Side-chain replacements in a nanobody against a bacterial PRC-barrel protein

The target is a bacterial PRC-barrel domain-containing protein, and the sequence used may be just one domain of it. The site is built largely from loops, with some helix and strand, and sets hydrophobic side chains beside acidic ones.

Target sequence: MTHERKWQESIQVGFQVFDRDGGAEFGAVRDVCPAGRLELLVNIENGGDHCIPLDAIVDVHSEKVIVDAARLAPAVRHAIAHAHDAERPGL

Starting nanobody (VHH, 117 residues): EVQLVESGGGLVQPGGSLTLSCAASGFPISDVTMAWYRQAPGKKRELVAFILSNGITMYMDSVKGRFTISRDNAKNSVYLQMNSLRAEDTAVYYCAAYDYDEDEMSWGQGTLVTVSS

Structure prediction before any mutation:
């Protein structure tokens, strides 16, 4: 018997993407399940397009996608960490 | 070797029900996103439903409320309960597994579902 848990709405292009641990949006959905793959294509601010697994998504509501960024590949976490570099000292 | 084997397809009347099964071997499904796809004659293969490792499910709009995907990690199996079947559900149904770390999809051979009077 499956657990019937669902997100509050279907994911669409343009939804804002956030880390579950807080912070400003780091990106926006560019494509959902591209080519039928079980991934989300996300444009990360100042970091380009990255695929993330659907398994990293913890909720979808109010046109927002909430992800567990700690579960993402190191390159993706690096891009998220630098999404707002224009607001930090240049080190 | 990774294998996915679907079963449970057949001929059913409109309004009827079927349960599809997918037995996985060569890997445990417990940490893997599992999905069902279907391909109707003359159409592209389309995603029907998926179930994440944490149990969250999603369905295409045309099957929502009629189909239920589930997993049984102890039996290494995934299921698709199909109710209130319609002629447009006629298709070959494929079980799929996605390994994000290897960026690979694994596919079964498919099981045919025919909904006809």
């Amino acid at each position: 018997m499956t657990h019937e848990r669902k997100w509050q709405e279907s994911i669409q292009v343009g939804f804002q993407v956030f880390d579950r641990d807080g912070g400003a949006e780091f990106g926006a959905v560019r494509d959902v399940c591209p080519a039928g793959r079980l991934e989300l294509l996300v444009n990360i601010e100042n970091g380009g397009d990255h695929c993330i697994p659907l398994d990293a998504i913890v909720d979808v509501h109010s046109e927002k996608v909430i992800v567990d960024a700690a579960r993402l590949a190191p390159a993706v976490r690096h891009a998220i960490a630098h999404a707002h570099d224009a607001e930090r000292p240049g080190l | 070797e990774v294998q996915l084997v679907e079963s449970g397809g057949g001929l059913v009347q409109p309004g009827g029900s079927l349960t599809l099964s997918c037995a996985a071997s060569g890997f445990p499904i417990s940490d893997v996103t599992m999905a069902w796809y279907r391909q109707a004659p003359g159409k592209k293969r389309e995603l029907v439903a998926f179930i994440l490792s944490n149990g969250i499910t999603m369905y295409m709009d045309s099957v929502k409320g009629r189909f239920t995907i589930s997993r049984d990690n102890a039996k290494n199996s995934v299921y698709l309960q199909m109710n209130s079947l319609r002629a447009e559900d006629t298709a070959v149904y494929y079980c799929a597994a996605y390994d994000y770390d290897e960026d690979e999809m694994s596919w079964g051979q498919g099981t045919l579902v025919t909904v006809s009077s």

All structures and binding effects here are computed rather than measured, and they may be mistaken. Numbering runs sequentially along each chain and does not follow an antibody scheme.

In the starting model, the binder's Thr33, Ala35, Leu47, Phe50 and Tyr98 gather around target Leu38. Binder Thr33 also hydrogen-bonds to target Asp55, CDR2 covers target Trp7 and Leu54, and CDR3 reaches target Glu39 and Pro53. Every replacement is in the binder, and each mutant is made from the best design so far, the parent sequence.

1. Relative to the parent sequence, Met58Leu weakens the predicted association with the target. The methionine, in CDR2, rests against target Trp7 and Ser10, whereas the leucine mutant cannot be placed reliably. A long, flexible side chain may fit here better than a branched one, and Met58 stays.

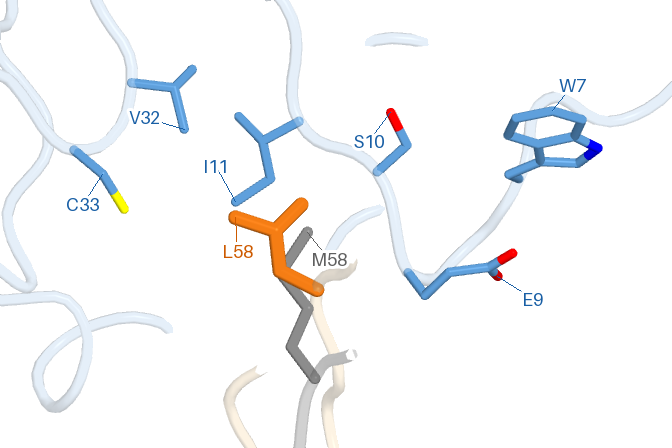
Met58Leu, with the old side chain in gray, the new one in orange, and target residues including Trp7, Ser10 and Ile11 in blue. In every panel, a dashed line is a polar contact in that particular model; the text follows the consensus of the predictions, so the two can differ.

2. Leu52Thr improves the predicted affinity. In CDR2, the leucine lies against target Leu54 and Asp55. Threonine keeps the first of those contacts, and binder Ile56 now reaches target Ile57. The smaller side chain may let the loop settle more closely, and this mutant becomes the parent sequence.

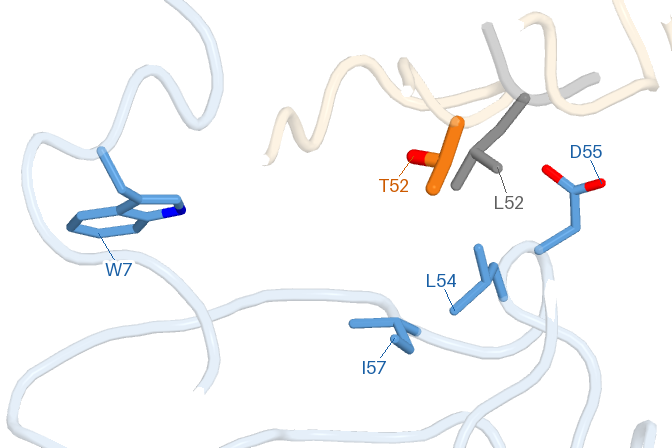
Leu52Thr beside target Trp7, Leu54, Asp55 and Ile57.

3. Judged against the parent sequence, Val32Tyr confers essentially no change in modelled binding. Either side chain at this CDR1 position only grazes target Asp55, so the larger ring seems to find nothing to hold. Valine is retained.

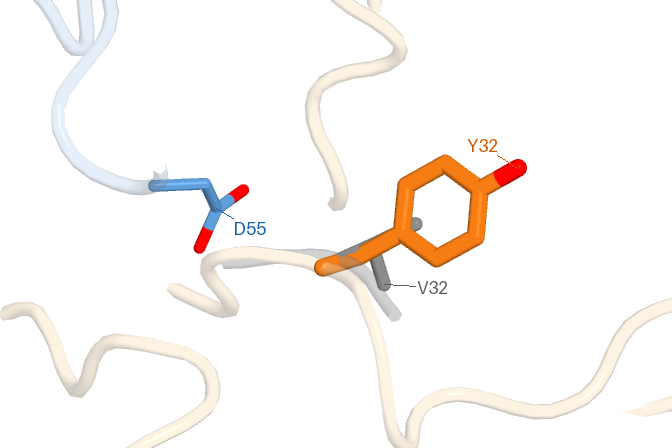
Val32Tyr beside target Asp55.

4. Predicted binding with Asp31Ser/Tyr98Arg improves greatly. Position 31, in CDR1, only brushes target Asp55 before and after. In CDR3, Arg98 keeps the tyrosine's contact with target Leu38 and adds a salt bridge to target Glu39. Hydrogen bonds appear from binder Asn54, Thr57 and Tyr100 to target Asp55, Gln8 and Leu38, respectively, while the losses include the salt bridge between binder Asp103 and target Arg37. Both replacements make the binder more positive near acidic target residues, which may explain the gain, though their contributions cannot be separated. Both are carried forward.

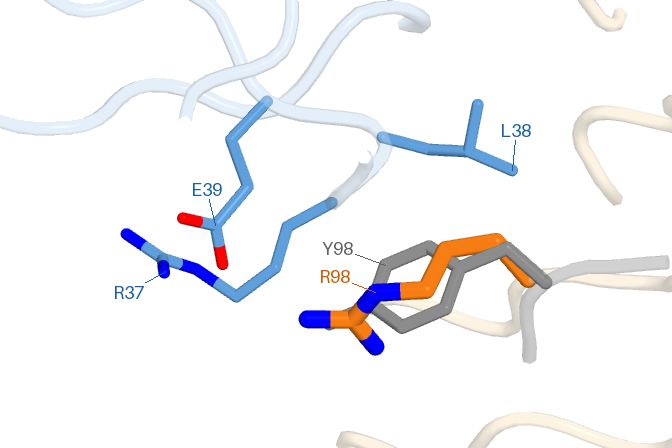
Tyr98Arg beside target Arg37, Leu38 and Glu39.

5. If the binder takes on Asn54Asp, its engagement with the target is expected to be preserved. This CDR2 asparagine hydrogen-bonds to the backbone of target Asp55 and Ile57, and aspartate trades those bonds for a salt bridge to target Arg71. The exchange appears roughly even, so Asn54 stays.

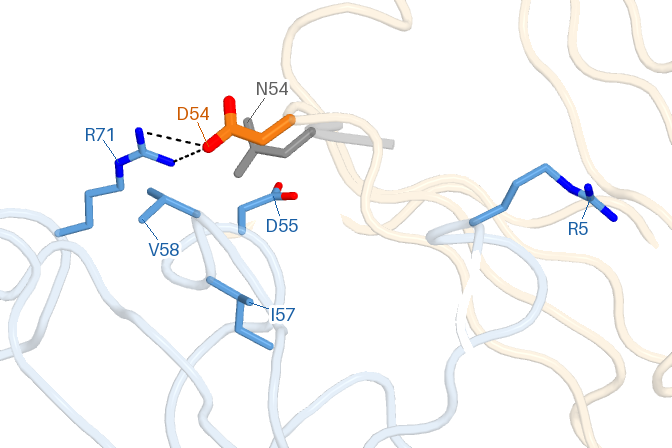
Asn54Asp near target Asp55, Ile57 and Arg71.

6. With Thr52Lys/Met58Ile, binding drops sharply in the model. In the parent sequence, Thr52 now sits against target Leu54 and Asp55, and Met58 against target Ile11 and Val32. The mutant has no dependable bound arrangement to inspect. Lysine may be too long, or isoleucine may fit poorly, as leucine seemed to at position 58. Neither is kept.

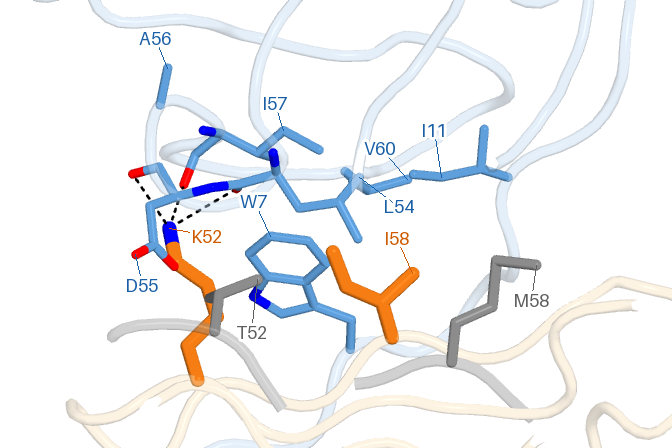
Thr52Lys/Met58Ile with target residues including Ile11, Leu54 and Asp55.

7. Relative to the parent sequence, Ser53Trp greatly weakens the computed association. This CDR2 serine hydrogen-bonds to target Asp55 through both its backbone and its hydroxyl. Tryptophan instead leans on that aspartate and bonds to its backbone. Binder Asn54 loses its bonds to the target backbone, and binder Phe50 leaves target Leu38, suggesting that the bulky indole unseats its neighbours. Serine stays.

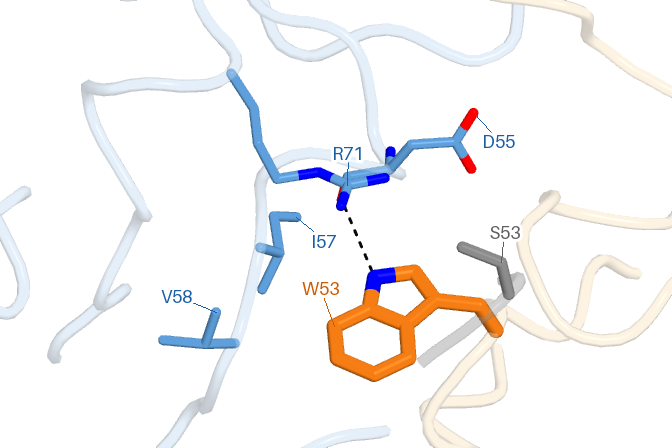
Ser53Trp near target Asp55, Ile57, Val58 and Arg71.

8. Tyr100Phe weakens the predicted affinity by a large margin. The CDR3 tyrosine lies across target Pro53, Leu54 and Asp55 and hydrogen-bonds to the backbone of target Leu38 and Leu54. Phenylalanine keeps only the proline contact, and hydrogen bonds from binder Asn54 and Thr57 are lost too. Since the two side chains differ only by a hydroxyl, that group probably anchors the ring. Tyrosine is retained.

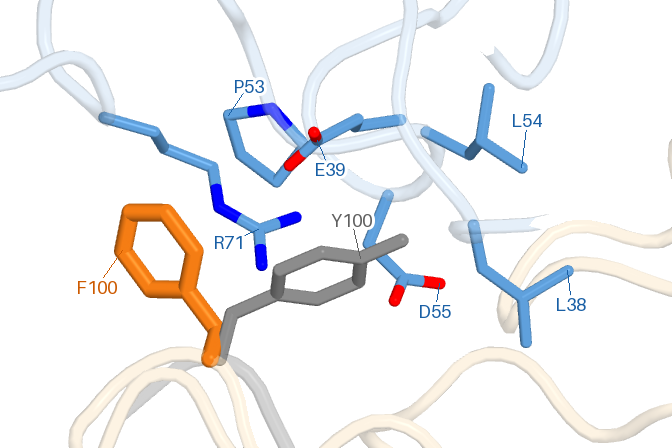
Tyr100Phe beside target Leu38, Pro53, Leu54 and Asp55.

9. Judged against the parent sequence, Arg98Lys confers no appreciable change in predicted binding. Lysine still touches target Leu38 but lacks the salt bridge to target Glu39. That bridge therefore looks dispensable, and a long, positively charged side chain may be enough. Arg98 stays.

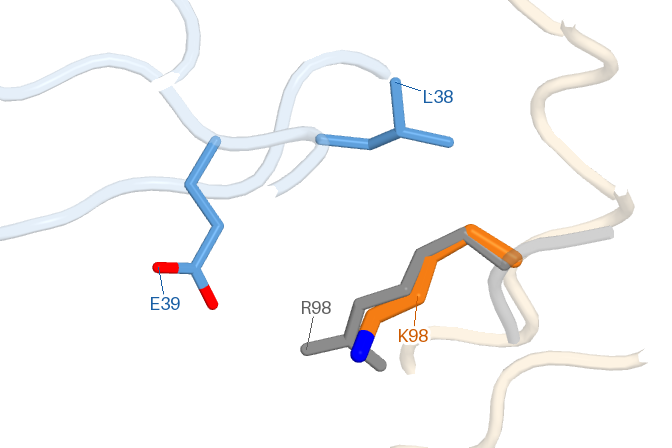
Arg98Lys beside target Leu38 and Glu39.

10. Modelled binding with Thr52Ala/Tyr59Phe worsens. Alanine keeps the contact with target Leu54 but gives up target Asp55, and neither aromatic residue at CDR2 position 59 touches the target consistently. Binder Asn54 shifts a hydrogen bond from target Asp55 to target Leu54, and binder Thr57 loses its bond to target Gln8. Alanine may be too small to support the loop, but either replacement could be responsible, and both are dropped.

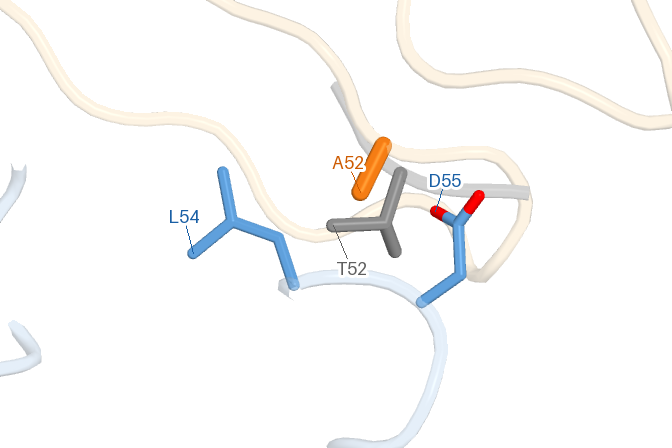
Thr52Ala beside target Leu54 and Asp55.

11. If the binder takes on Thr33Gly/Tyr100Lys, its engagement is expected to be severely impaired. Thr33, in CDR1, holds target Asp55 through backbone and side-chain hydrogen bonds, whereas glycine hardly reaches it. Lys100 makes no lasting contact in place of the tyrosine's packing and hydrogen bonds, and the binder shifts on the target. Two likely anchors go at once, so the cost cannot be assigned to either. The parent sequence stands.

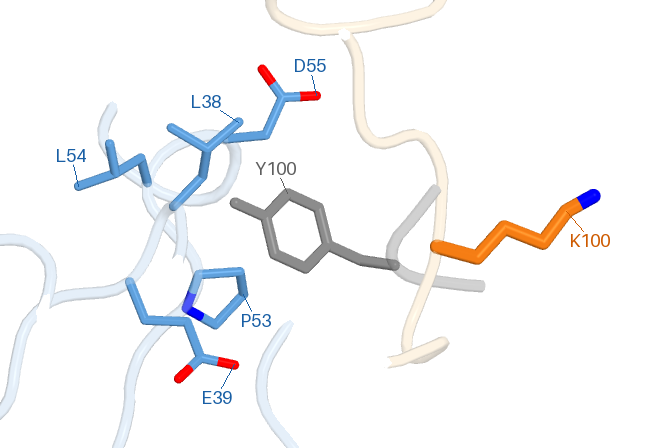
Tyr100Lys with target Leu38, Glu39, Pro53, Leu54 and Asp55.

12. Tyr59Asp improves the computed affinity. The tyrosine has no stable contact, and aspartate only skims target Ser10. Meanwhile, binder Ile56 leaves target Ile57, and binder Arg98 loses its salt bridge to target Glu39. These contacts do not explain the gain. Asp59 joins the parent sequence.

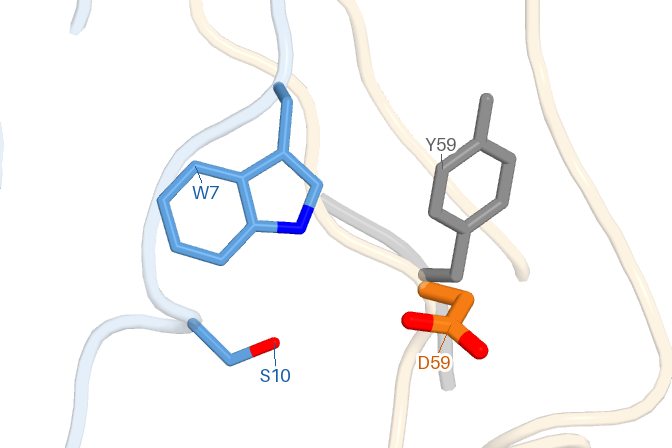
Tyr59Asp near target Trp7 and Ser10.

13. Relative to the parent sequence, Phe50Val/Tyr100His greatly weakens the predicted association. Phe50, in CDR2, spans target Cys33, Leu38 and Leu54, of which valine reaches only Leu54. Histidine sustains none of the tyrosine's contacts, and the return of the salt bridge from binder Arg98 to target Glu39 does not compensate. Both original rings plausibly matter, although this mutant isolates neither, and both are retained.

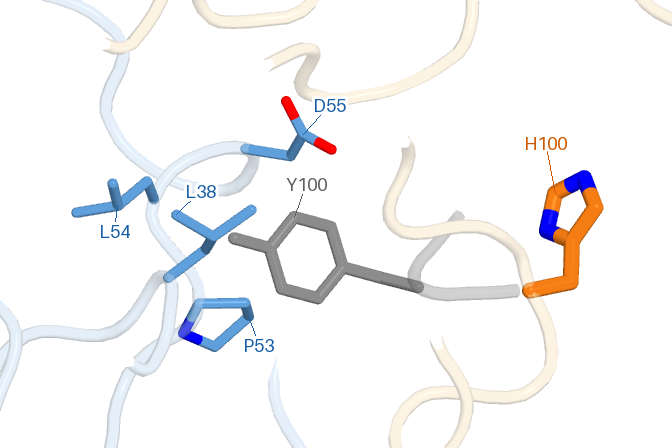
Tyr100His with target Leu38, Pro53, Leu54 and Asp55.

14. Asn54Tyr leaves the predicted affinity about as it is. In place of the asparagine's bonds to the target backbone, tyrosine hydrogen-bonds to target Arg20 and Asp68 and lies against target Asp55, Ile57, Val58 and Arg71. The broader footprint may only repay what is lost, and Asn54 stays.

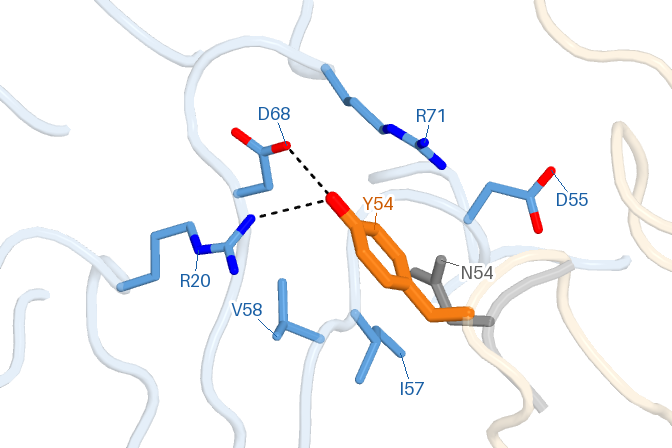
Asn54Tyr among target Arg20, Asp55, Ile57, Val58, Asp68 and Arg71.

15. Judged against the present parent sequence, Val32Tyr confers no real change in modelled binding. Tyrosine, like valine, remains at the fringe of target Asp55. Binder Ile56 and Arg98 regain their contacts with target Ile57 and Glu39, while binder Thr33 loses its backbone bond to target Asp55. The replacement is not carried forward.

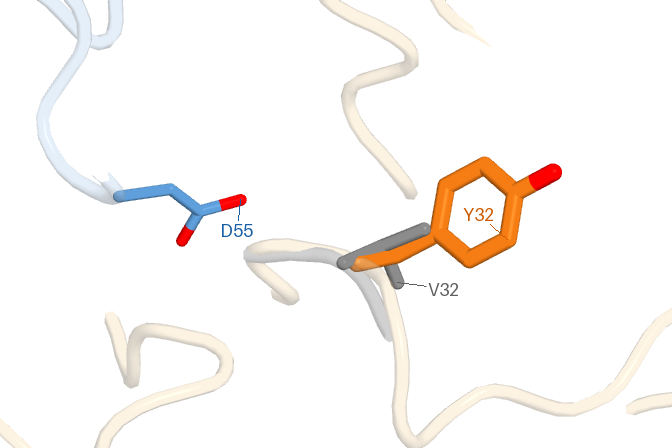
Val32Tyr with target Asp55.

16. Predicted binding with Tyr100Phe worsens in the present parent sequence. Phenylalanine touches target Pro53 and Arg71 but cannot make the tyrosine's hydrogen bonds to the backbone of target Leu38 and Leu54. Binder Phe50 also loses target Leu38. This again points to the hydroxyl, and Tyr100 stays.

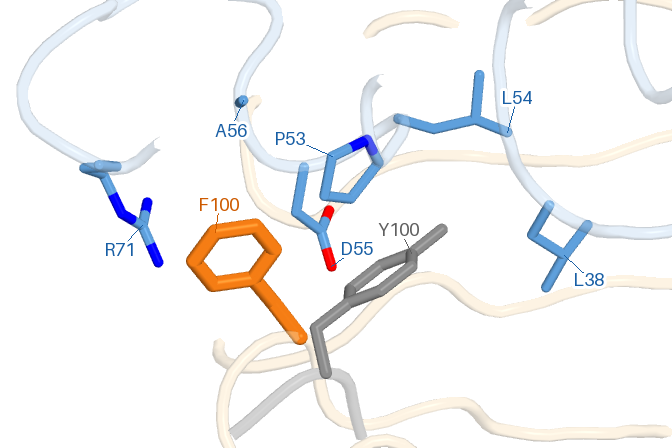
Tyr100Phe near target Leu38, Pro53, Leu54 and Arg71.

The best design overall is mutant 12, which carries Asp31Ser/Leu52Thr/Tyr59Asp/Tyr98Arg. It is predicted to bind far better than the starting nanobody, and its interface is modelled with confidence.

Final sequence: EVQLVESGGGLVQPGGSLTLSCAASGFPISSVTMAWYRQAPGKKRELVAFITSNGITMDMDSVKGRFTISRDNAKNSVYLQMNSLRAEDTAVYYCAARDYDEDEMSWGQGTLVTVSS

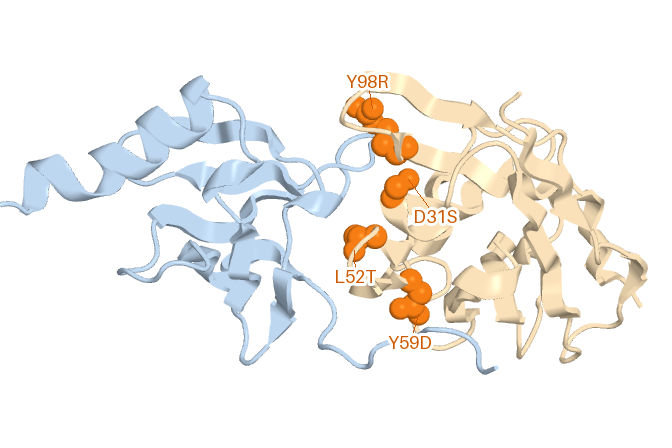
The final complex, with the target in pale blue, the binder in pale orange, and the side chains that differ from the start as orange spheres.

The predictions favor a binder that covers target Leu38 and Leu54 with hydrophobic side chains and supplies hydrogen bonds to target Asp55 and the nearby backbone. The clearest preferences in the binder are Tyr100, with both its ring and its hydroxyl, a small polar Ser53 facing target Asp55, and a flexible Met58 against target Ile11 and Val32. Threonine is the best residue tried at position 52. Binder Thr33 and Phe50 also appear to carry the interface, though each is tested only alongside another replacement.

The models also favor Asp59, for reasons that remain unclear, and Ser31 together with arginine or lysine at position 98. Binder positions 32 and 54 tolerate the replacements tried without gaining from them. The changes to avoid are bulk at position 53, branched side chains at position 58 and any loss of the Tyr100 hydroxyl.